The starting design is a nanobody against an acyl carrier protein from Cyanobacteriota, and it sits on the target mainly through CDR2 and CDR3. All structures and binding outcomes here come from computation, and none has been measured.

Target: MQLTESQIEATIIDILKDMTQDWDLDLNEKISPETQIVEDLSFASVDIIHLIVSIEEHYKQKLGFQELVMRNGRYIDDITVNEFVEFVSAKLNGIS

Starting nanobody: QVQLQESGGGLVQPGGSLRLSCAASGGDFSNSIMSWVRQAPGEGREWVSSIFEVGSVIFYADSVKGRFTIARDNVKNTLYLLMDSLKSDDTAVYYCAKEDDFFKGGEFEHWGQGTQVTVSS

This is the structural model for those sequences.
């Protein structure tokens, strides 16, 4: 499967907008590649898991997100939208 | 208040198997991220595995992947660790831990007392 990063970015942003539409956020729909999931969107750990599941459900496959959210046996502090896009692109296009 | 009690540890030969249990009470087990963490003598704590609230998302440390299986039973409020193909390096006190928000660099909020696993020839 060959998808562009722009297509993947659009999908992830749409999922994020759907997840946060009822949240009290001061974003004015300004989710961008630089948006930090925890700091800017106030995601808790359960919200990050929901995002992961939604992405895998959209693409109908497991993508191995442990590699993104864990480093050296430790949880990362935050992730940007672009880091999600790059990870998903690598997994879907066979670069992992 | 949350209480966690591990059991199932013991002495086993290399290649053997053990099943650890962690009974949880006084909290909302079903909505918690539950983890196993171990500490060998003279070492720091080592994360082993985590299972998220839904149970469909499971993470393992590379050192145990393929040998250990984490599971949860939300009816019994019990966390399990099935350990197969045990090695001497797996010798440690194993702790059950509850975590509310691991992405913010938080420490585990609640710990059990630990159960000793010893793998020796």
């Amino acid at each position: 499967m060959q998808l562009t990063e722009s297509q993947i970015e659009a999908t992830i942003i749409d999922i994020l907008k759907d997840m946060t539409q009822d949240w009290d956020l001061d974003l004015n729909e300004k989710i961008s590649p630089e948006t930090q999931i925890v700091e800017d969107l106030s995601f808790a750990s359960v919200d990050i898991i929901h995002l992961i599941v939604s992405i895998e459900e959209h693409y109908k496959q497991k993508l191995g997100f442990q590699e993104l959210v864990m480093r050296n046996g430790r949880y990362i502090d935050d992730i940007t939208v672009n880091e999600f896009v790059e990870f998903v692109s690598a997994k879907l296009n066979g670069i992992s | 208040q949350v209480q966690l009690q591990e059991s199932g540890g013991g002495l086993v030969q290399p290649g053997g198997s053990l099943r650890l249990s962690c009974a949880a009470s006084g909290g909302d087990f079903s909505n918690s991220i539950m983890s196993w963490v171990r500490q060998a003598p003279g070492e720091g704590r080592e994360w082993v595995s985590s299972i998220f609230e839904v149970g469909s998302v499971i993470f393992y440390a590379d050192s145990v992947k393929g040998r250990f299986t984490i599971a949860r039973d939300n009816v019994k409020n019990t966390l399990y660790l099935l350990m197969d193909s045990l090695k001497s390096d797996d010798t440690a006190v194993y702790y059950c831990a509850k975590e509310d928000d691991f992405f913010k660099g938080g420490e585990f909020e609640h710990w059990g007392q630990g159960t000793q696993v010893t793998v020796s020839s």

Numbering is sequential along each chain, not an antibody scheme. In CDR2, F52 and V57 rest on target I49, E53 on target V46, and F59 on target Q66, V69 and M70. In CDR3, D101, F102 and F103 gather around target S45. Framework residues W47 and Y60 also reach the target.

## Step 1: F52Y, F102R, G105N

F52 lies against target I49, F102 meets target S45 and Y75, and G105 grazes target D77. The variant ranks worse than the start and has no reliable pose. Putting a charge in place of the F102 ring may cost packing, but any of the three substitutions could be responsible.

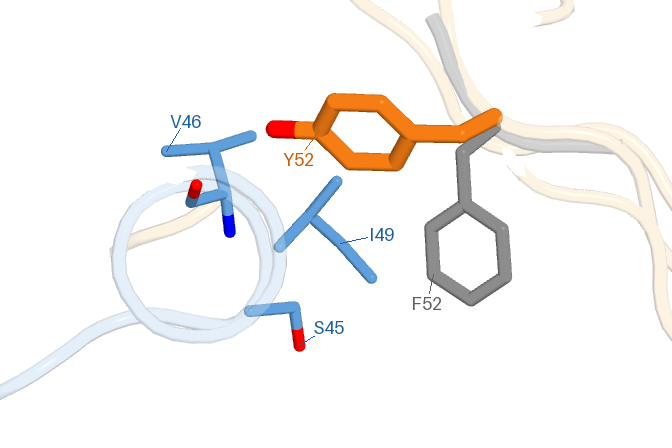
F52Y is overlaid on the earlier pose, with the old side chain gray, the new one orange, and target S45, V46 and I49 blue. In every panel, a dashed line is a polar contact in that particular model; the text follows the consensus of the predictions, so the two can differ.

## Step 2: F59T, F102Q

F59 covers target Q66, V69 and M70, while F102 touches target S45 and Y75. Computed binding goes down, and the binder's placement is uncertain. Trading two rings for smaller polar groups probably removes useful nonpolar surface.

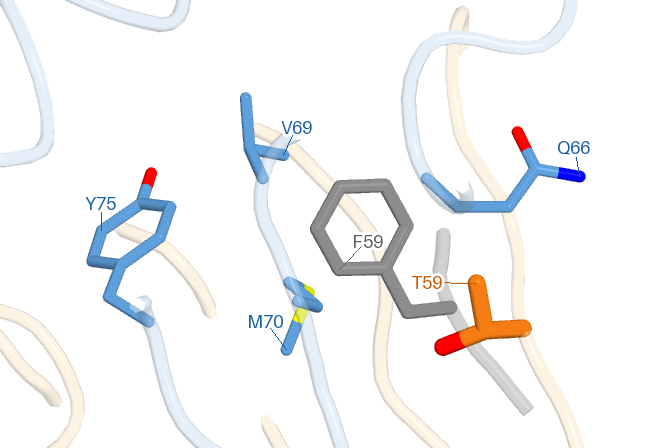
F59T is shown with target Q66, V69, M70 and Y75.

## Step 3: E99L, D101V, F102W

E99 brushes target Y75, and both D101 and the F102 backbone hydrogen-bond to target S45. The predicted effect is negative. No dependable pose emerges, but valine cannot make a side-chain hydrogen bond, and tryptophan may be too bulky here.

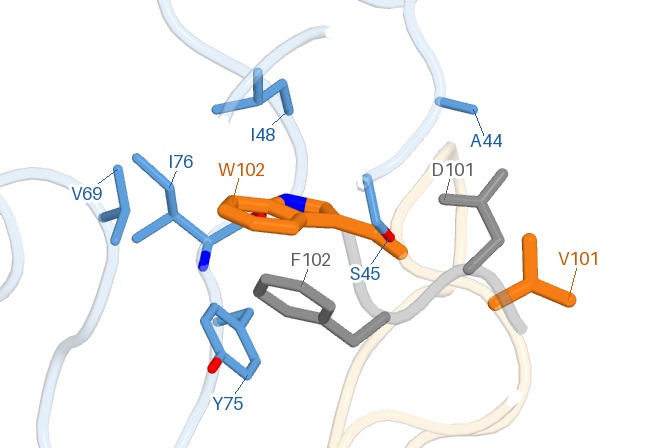
F102W and D101V appear among target A44, S45, I48, V69, Y75 and I76.

## Step 4: E53V, V54K

E53 leans on target V46, and V54 has no lasting contact. This pair also ranks worse, so the start remains the current lead. With no clear pose to inspect, the more positive charge on CDR2 is only a possible cause.

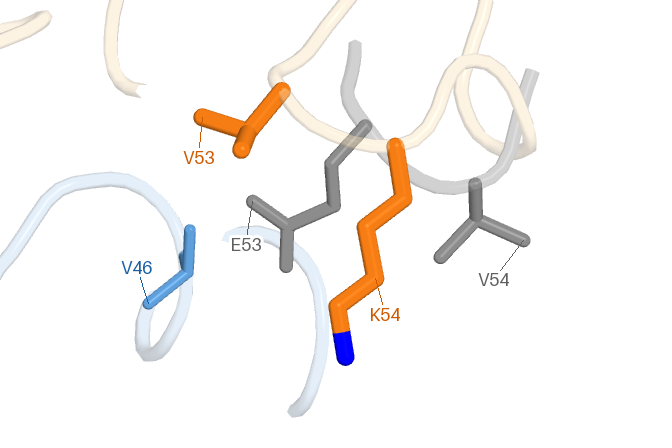
E53V and V54K are drawn beside target V46.

## Step 5: F103L

F103 sits against target S45, I48, V69 and I76. With leucine there, computed binding goes up, and the variant becomes the current lead.

L103 keeps target S45 and I48 but exchanges V69 and I76 for V38 and A44. Elsewhere, binder F52 and F59 gain contact with target Y75, and the binder's S56 backbone hydrogen-bonds to target K62, while binder S50 loses its bond to Y75. The smaller, still hydrophobic side chain seems to let the interface settle differently.

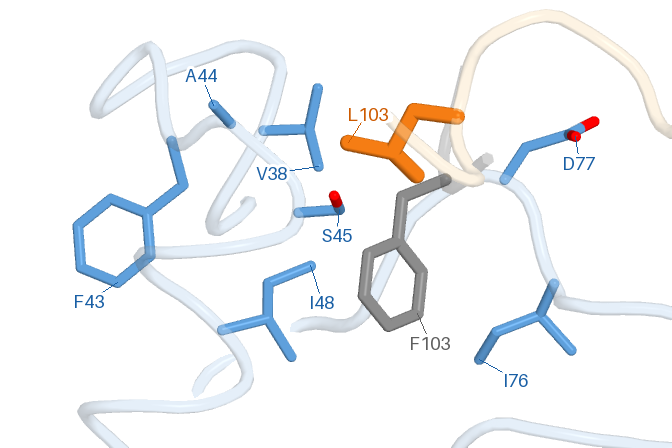
F103L is shown with target V38, F43, A44, S45, I48, I76 and D77.

## Step 6: V57I, F59R

V57 touches target I49, and F59 now spans target Q66, V69, M70 and Y75. The result ranks far worse than the current lead, with no trustworthy pose. Arginine on a largely nonpolar patch is the likelier problem, though it is not tested alone.

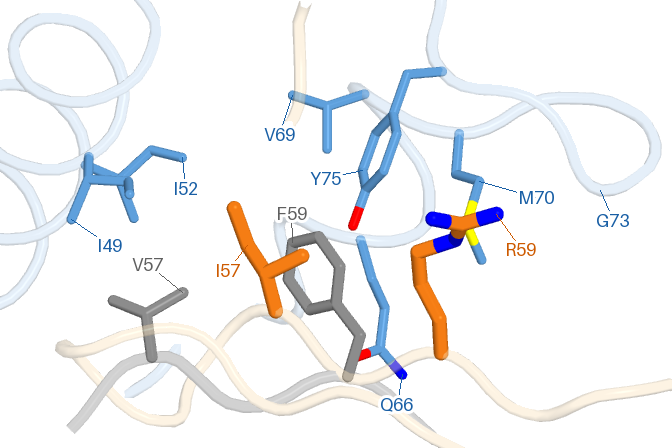
F59R and V57I appear with target residues including I49, Q66, V69, M70 and Y75.

## Step 7: G106E

G106, in CDR3, makes no consistent contact with the target. The predicted effect is strongly negative, and the binder cannot be placed with confidence. Losing glycine's flexibility might disturb the loop in this particular sequence, but the contacts offer no explanation.

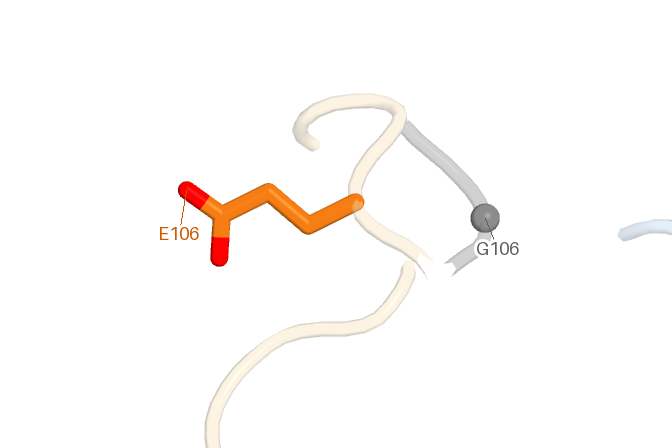
G106E is overlaid on the earlier pose, with no target residue near enough to draw.

## Step 8: E53K, S56L, F59Q

E53 contacts target V46, the S56 backbone bonds to target K62, and F59 covers the patch around target M70. Computed binding drops sharply, leaving no credible pose. The charge reversal and the lost ring are both plausible causes.

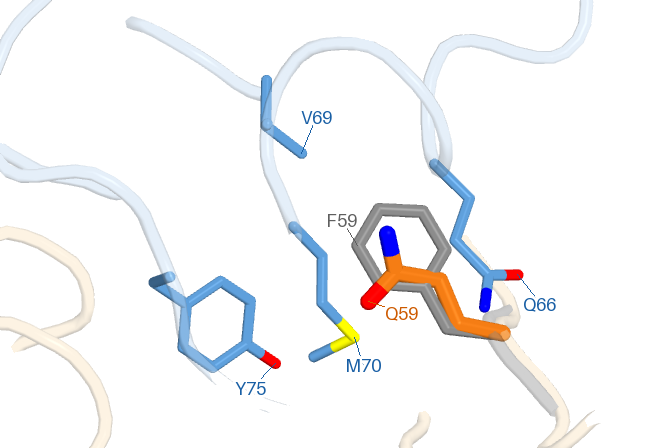
F59Q is superimposed on the earlier pose beside target Q66, V69, M70 and Y75.

## Step 9: V54K

In the current lead, binder V54 nestles against target I49 and V53. Lysine here ranks worse. It finds no stable partner, and the binder also loses the E53 contact with target V46 and the S56 bond to target K62. This hydrophobic stretch of helix probably suits valine better than a long, charged side chain.

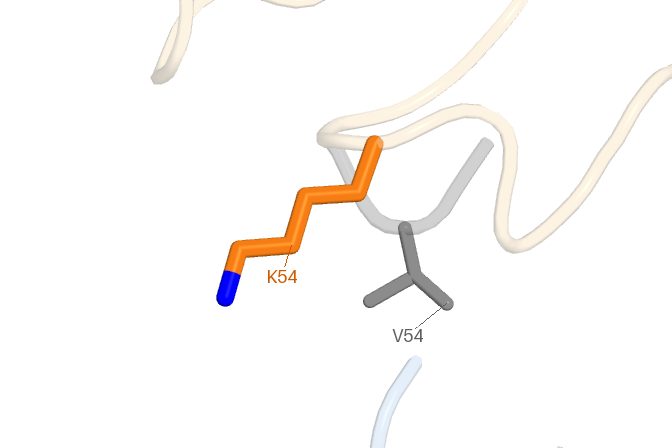
V54K is shown with the old binder laid onto the new pose and no target residue in drawing range.

## Step 10: I58V, D100E, G106E

Neither I58 in CDR2 nor G106 holds a regular contact, and D100 only skims target S45. The predicted effect is positive, and all three substitutions join F103L in the current lead.

E106 lies against target R74 and forms a salt bridge with it. V58 and E100 just graze target Q66 and S45 respectively, and binder S56 loses its bond to target K62. The salt bridge may help, but G106E alone ranks far worse in step 7, so its effect apparently depends on one or both companion substitutions.

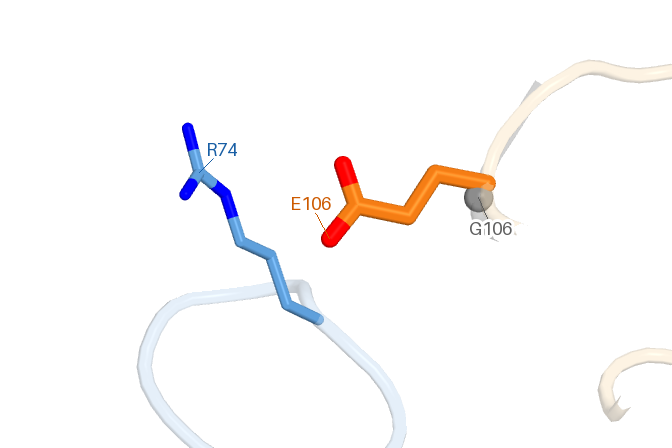
G106E is drawn with target R74.

## Step 11: V57F, F59S

V57 rests on target I49, and F59 on target Q66, V69, M70 and Y75. Computed binding goes down steeply, and the pose is unresolved. A ring at binder position 57 seemingly cannot replace the one at 59, and it may cause crowding of its own.

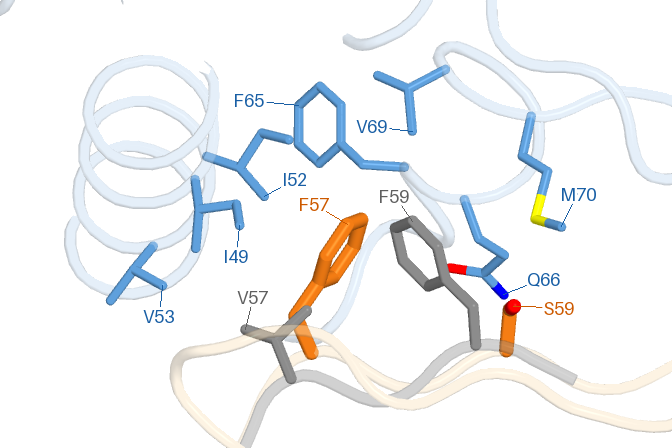
V57F and F59S appear with target I49, I52, V53, F65, Q66, V69 and M70.

## Step 12: G55Y, S56G, E109D

G55 in CDR2 and E109 in CDR3 have no persistent contacts, while S56 lightly touches target K62. The variant ranks worse. Y55 reaches target I49, H50 and V53, but binder E53 comes off target V46 and binder V54 off target I49. The tyrosine may gain its contacts at its neighbors' expense, or the new glycine may loosen the loop.

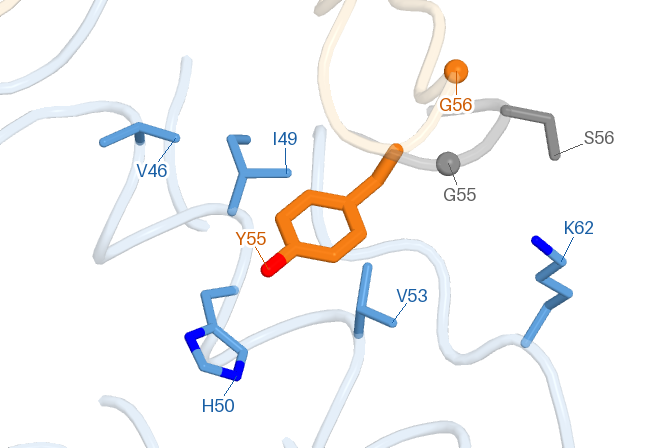
G55Y and S56G are shown with target V46, I49, H50, V53 and K62.

## Step 13: V54H, D101Q

V54 now meets target I49 and H50, and D101 hydrogen-bonds to both the backbone and side chain of target S45. The predicted effect is large and negative, with no convincing pose. Glutamine, longer and neutral, may fail to reproduce aspartate's bonds, though the histidine could also contribute.

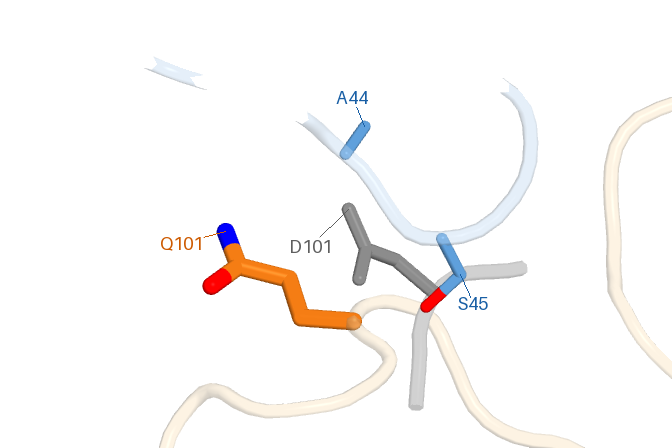
D101Q is drawn next to target A44 and S45.

## Step 14: E53V, V54K

The pair from step 4 returns on the current lead, where E53 touches target V46 and V54 touches target I49 and H50. It ranks far worse and yields no reliable placement. The penalty may be larger this time because V54 now has contacts to lose.

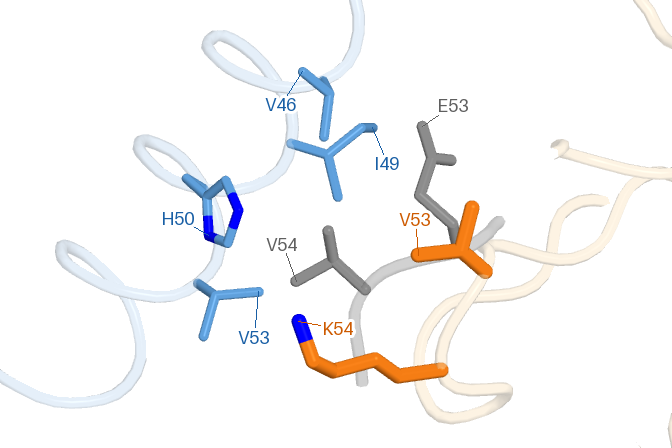
V54K and E53V are overlaid on the earlier pose with target V46, I49, H50 and V53.

## Step 15: E53P

Only E53, which lies against target V46, changes. Computed binding falls a long way, and the pose becomes uncertain. Proline restricts the backbone and removes its amide hydrogen, so it may distort CDR2 as well as remove the glutamate's contact.

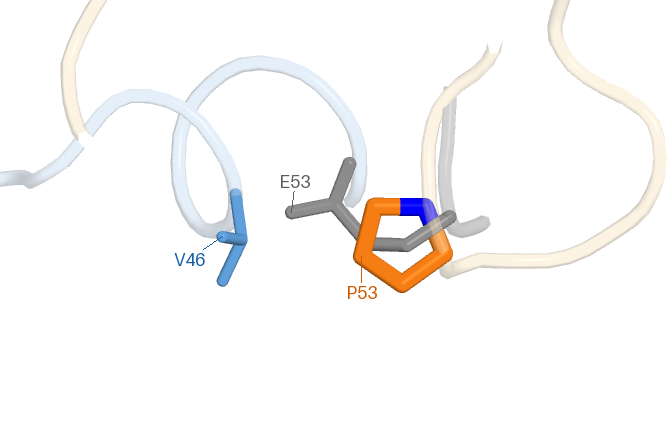
E53P is shown beside target V46.

## Step 16: E106D, F108Y

E106 holds the salt bridge to target R74, while F108, also in CDR3, has no sustained contact. The variant ranks better and becomes the current lead. Neither D106 nor Y108 steadily touches the target, and the salt bridge is gone, so the contacts do not explain the gain. An effect on loop shape is possible.

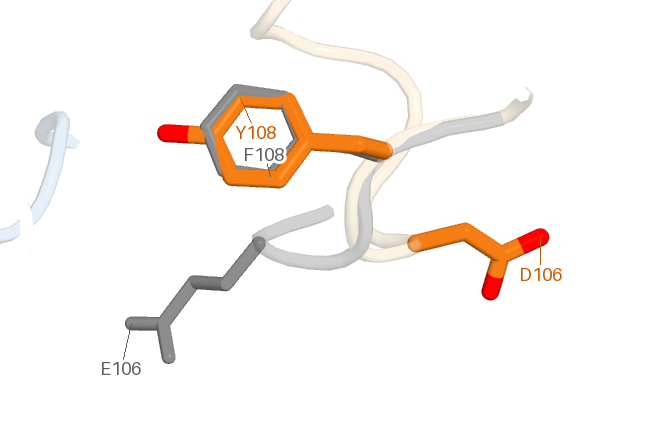
E106D and F108Y are shown with the old binder laid onto the new pose and no target residue close enough to draw.

## What the predictions favor

The best design overall carries I58V, D100E, F103L, G106D and F108Y. It ranks far better than the start, and its predicted interface is moderately confident.

Final nanobody: QVQLQESGGGLVQPGGSLRLSCAASGGDFSNSIMSWVRQAPGEGREWVSSIFEVGSVVFYADSVKGRFTIARDNVKNTLYLLMDSLKSDDTAVYYCAKEEDFLKGDEYEHWGQGTQVTVSS

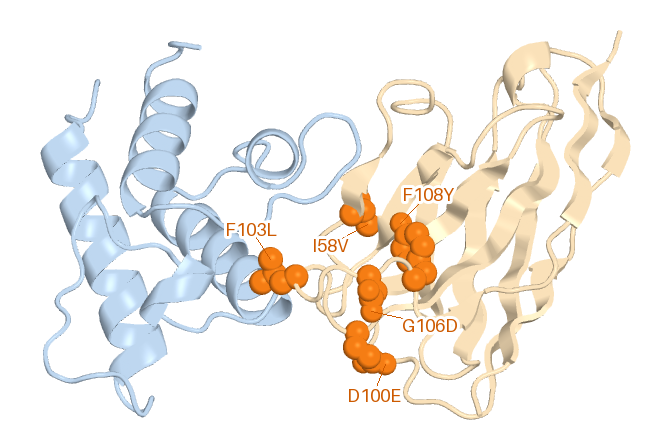
The whole final complex has the target in pale blue, the binder in pale orange, and side chains that differ from the start as orange spheres.

The predictions favor hydrophobic cover for target I49, supplied by binder F52, V54 and V57, and an aromatic F59 across target Q66, V69, M70 and Y75. Around target S45, they favor a short hydrogen-bonding aspartate at binder position 101, phenylalanine at 102 and leucine at 103. Leucine is the only gain isolated by a single substitution. Binder E53 is worth keeping against target V46, as are framework W47 on target M70 and the Y60 backbone bond to target Q66.

On the binder, the clearest things to avoid are proline at 53 and lysine at 54. Every variant with a polar or charged residue at 59, or a replacement at 101 or 102, also ranks worse, though always alongside other substitutions. An acidic residue at 106 is favored only in combination with other changes, and the best predicted binding does not need its salt bridge to target R74.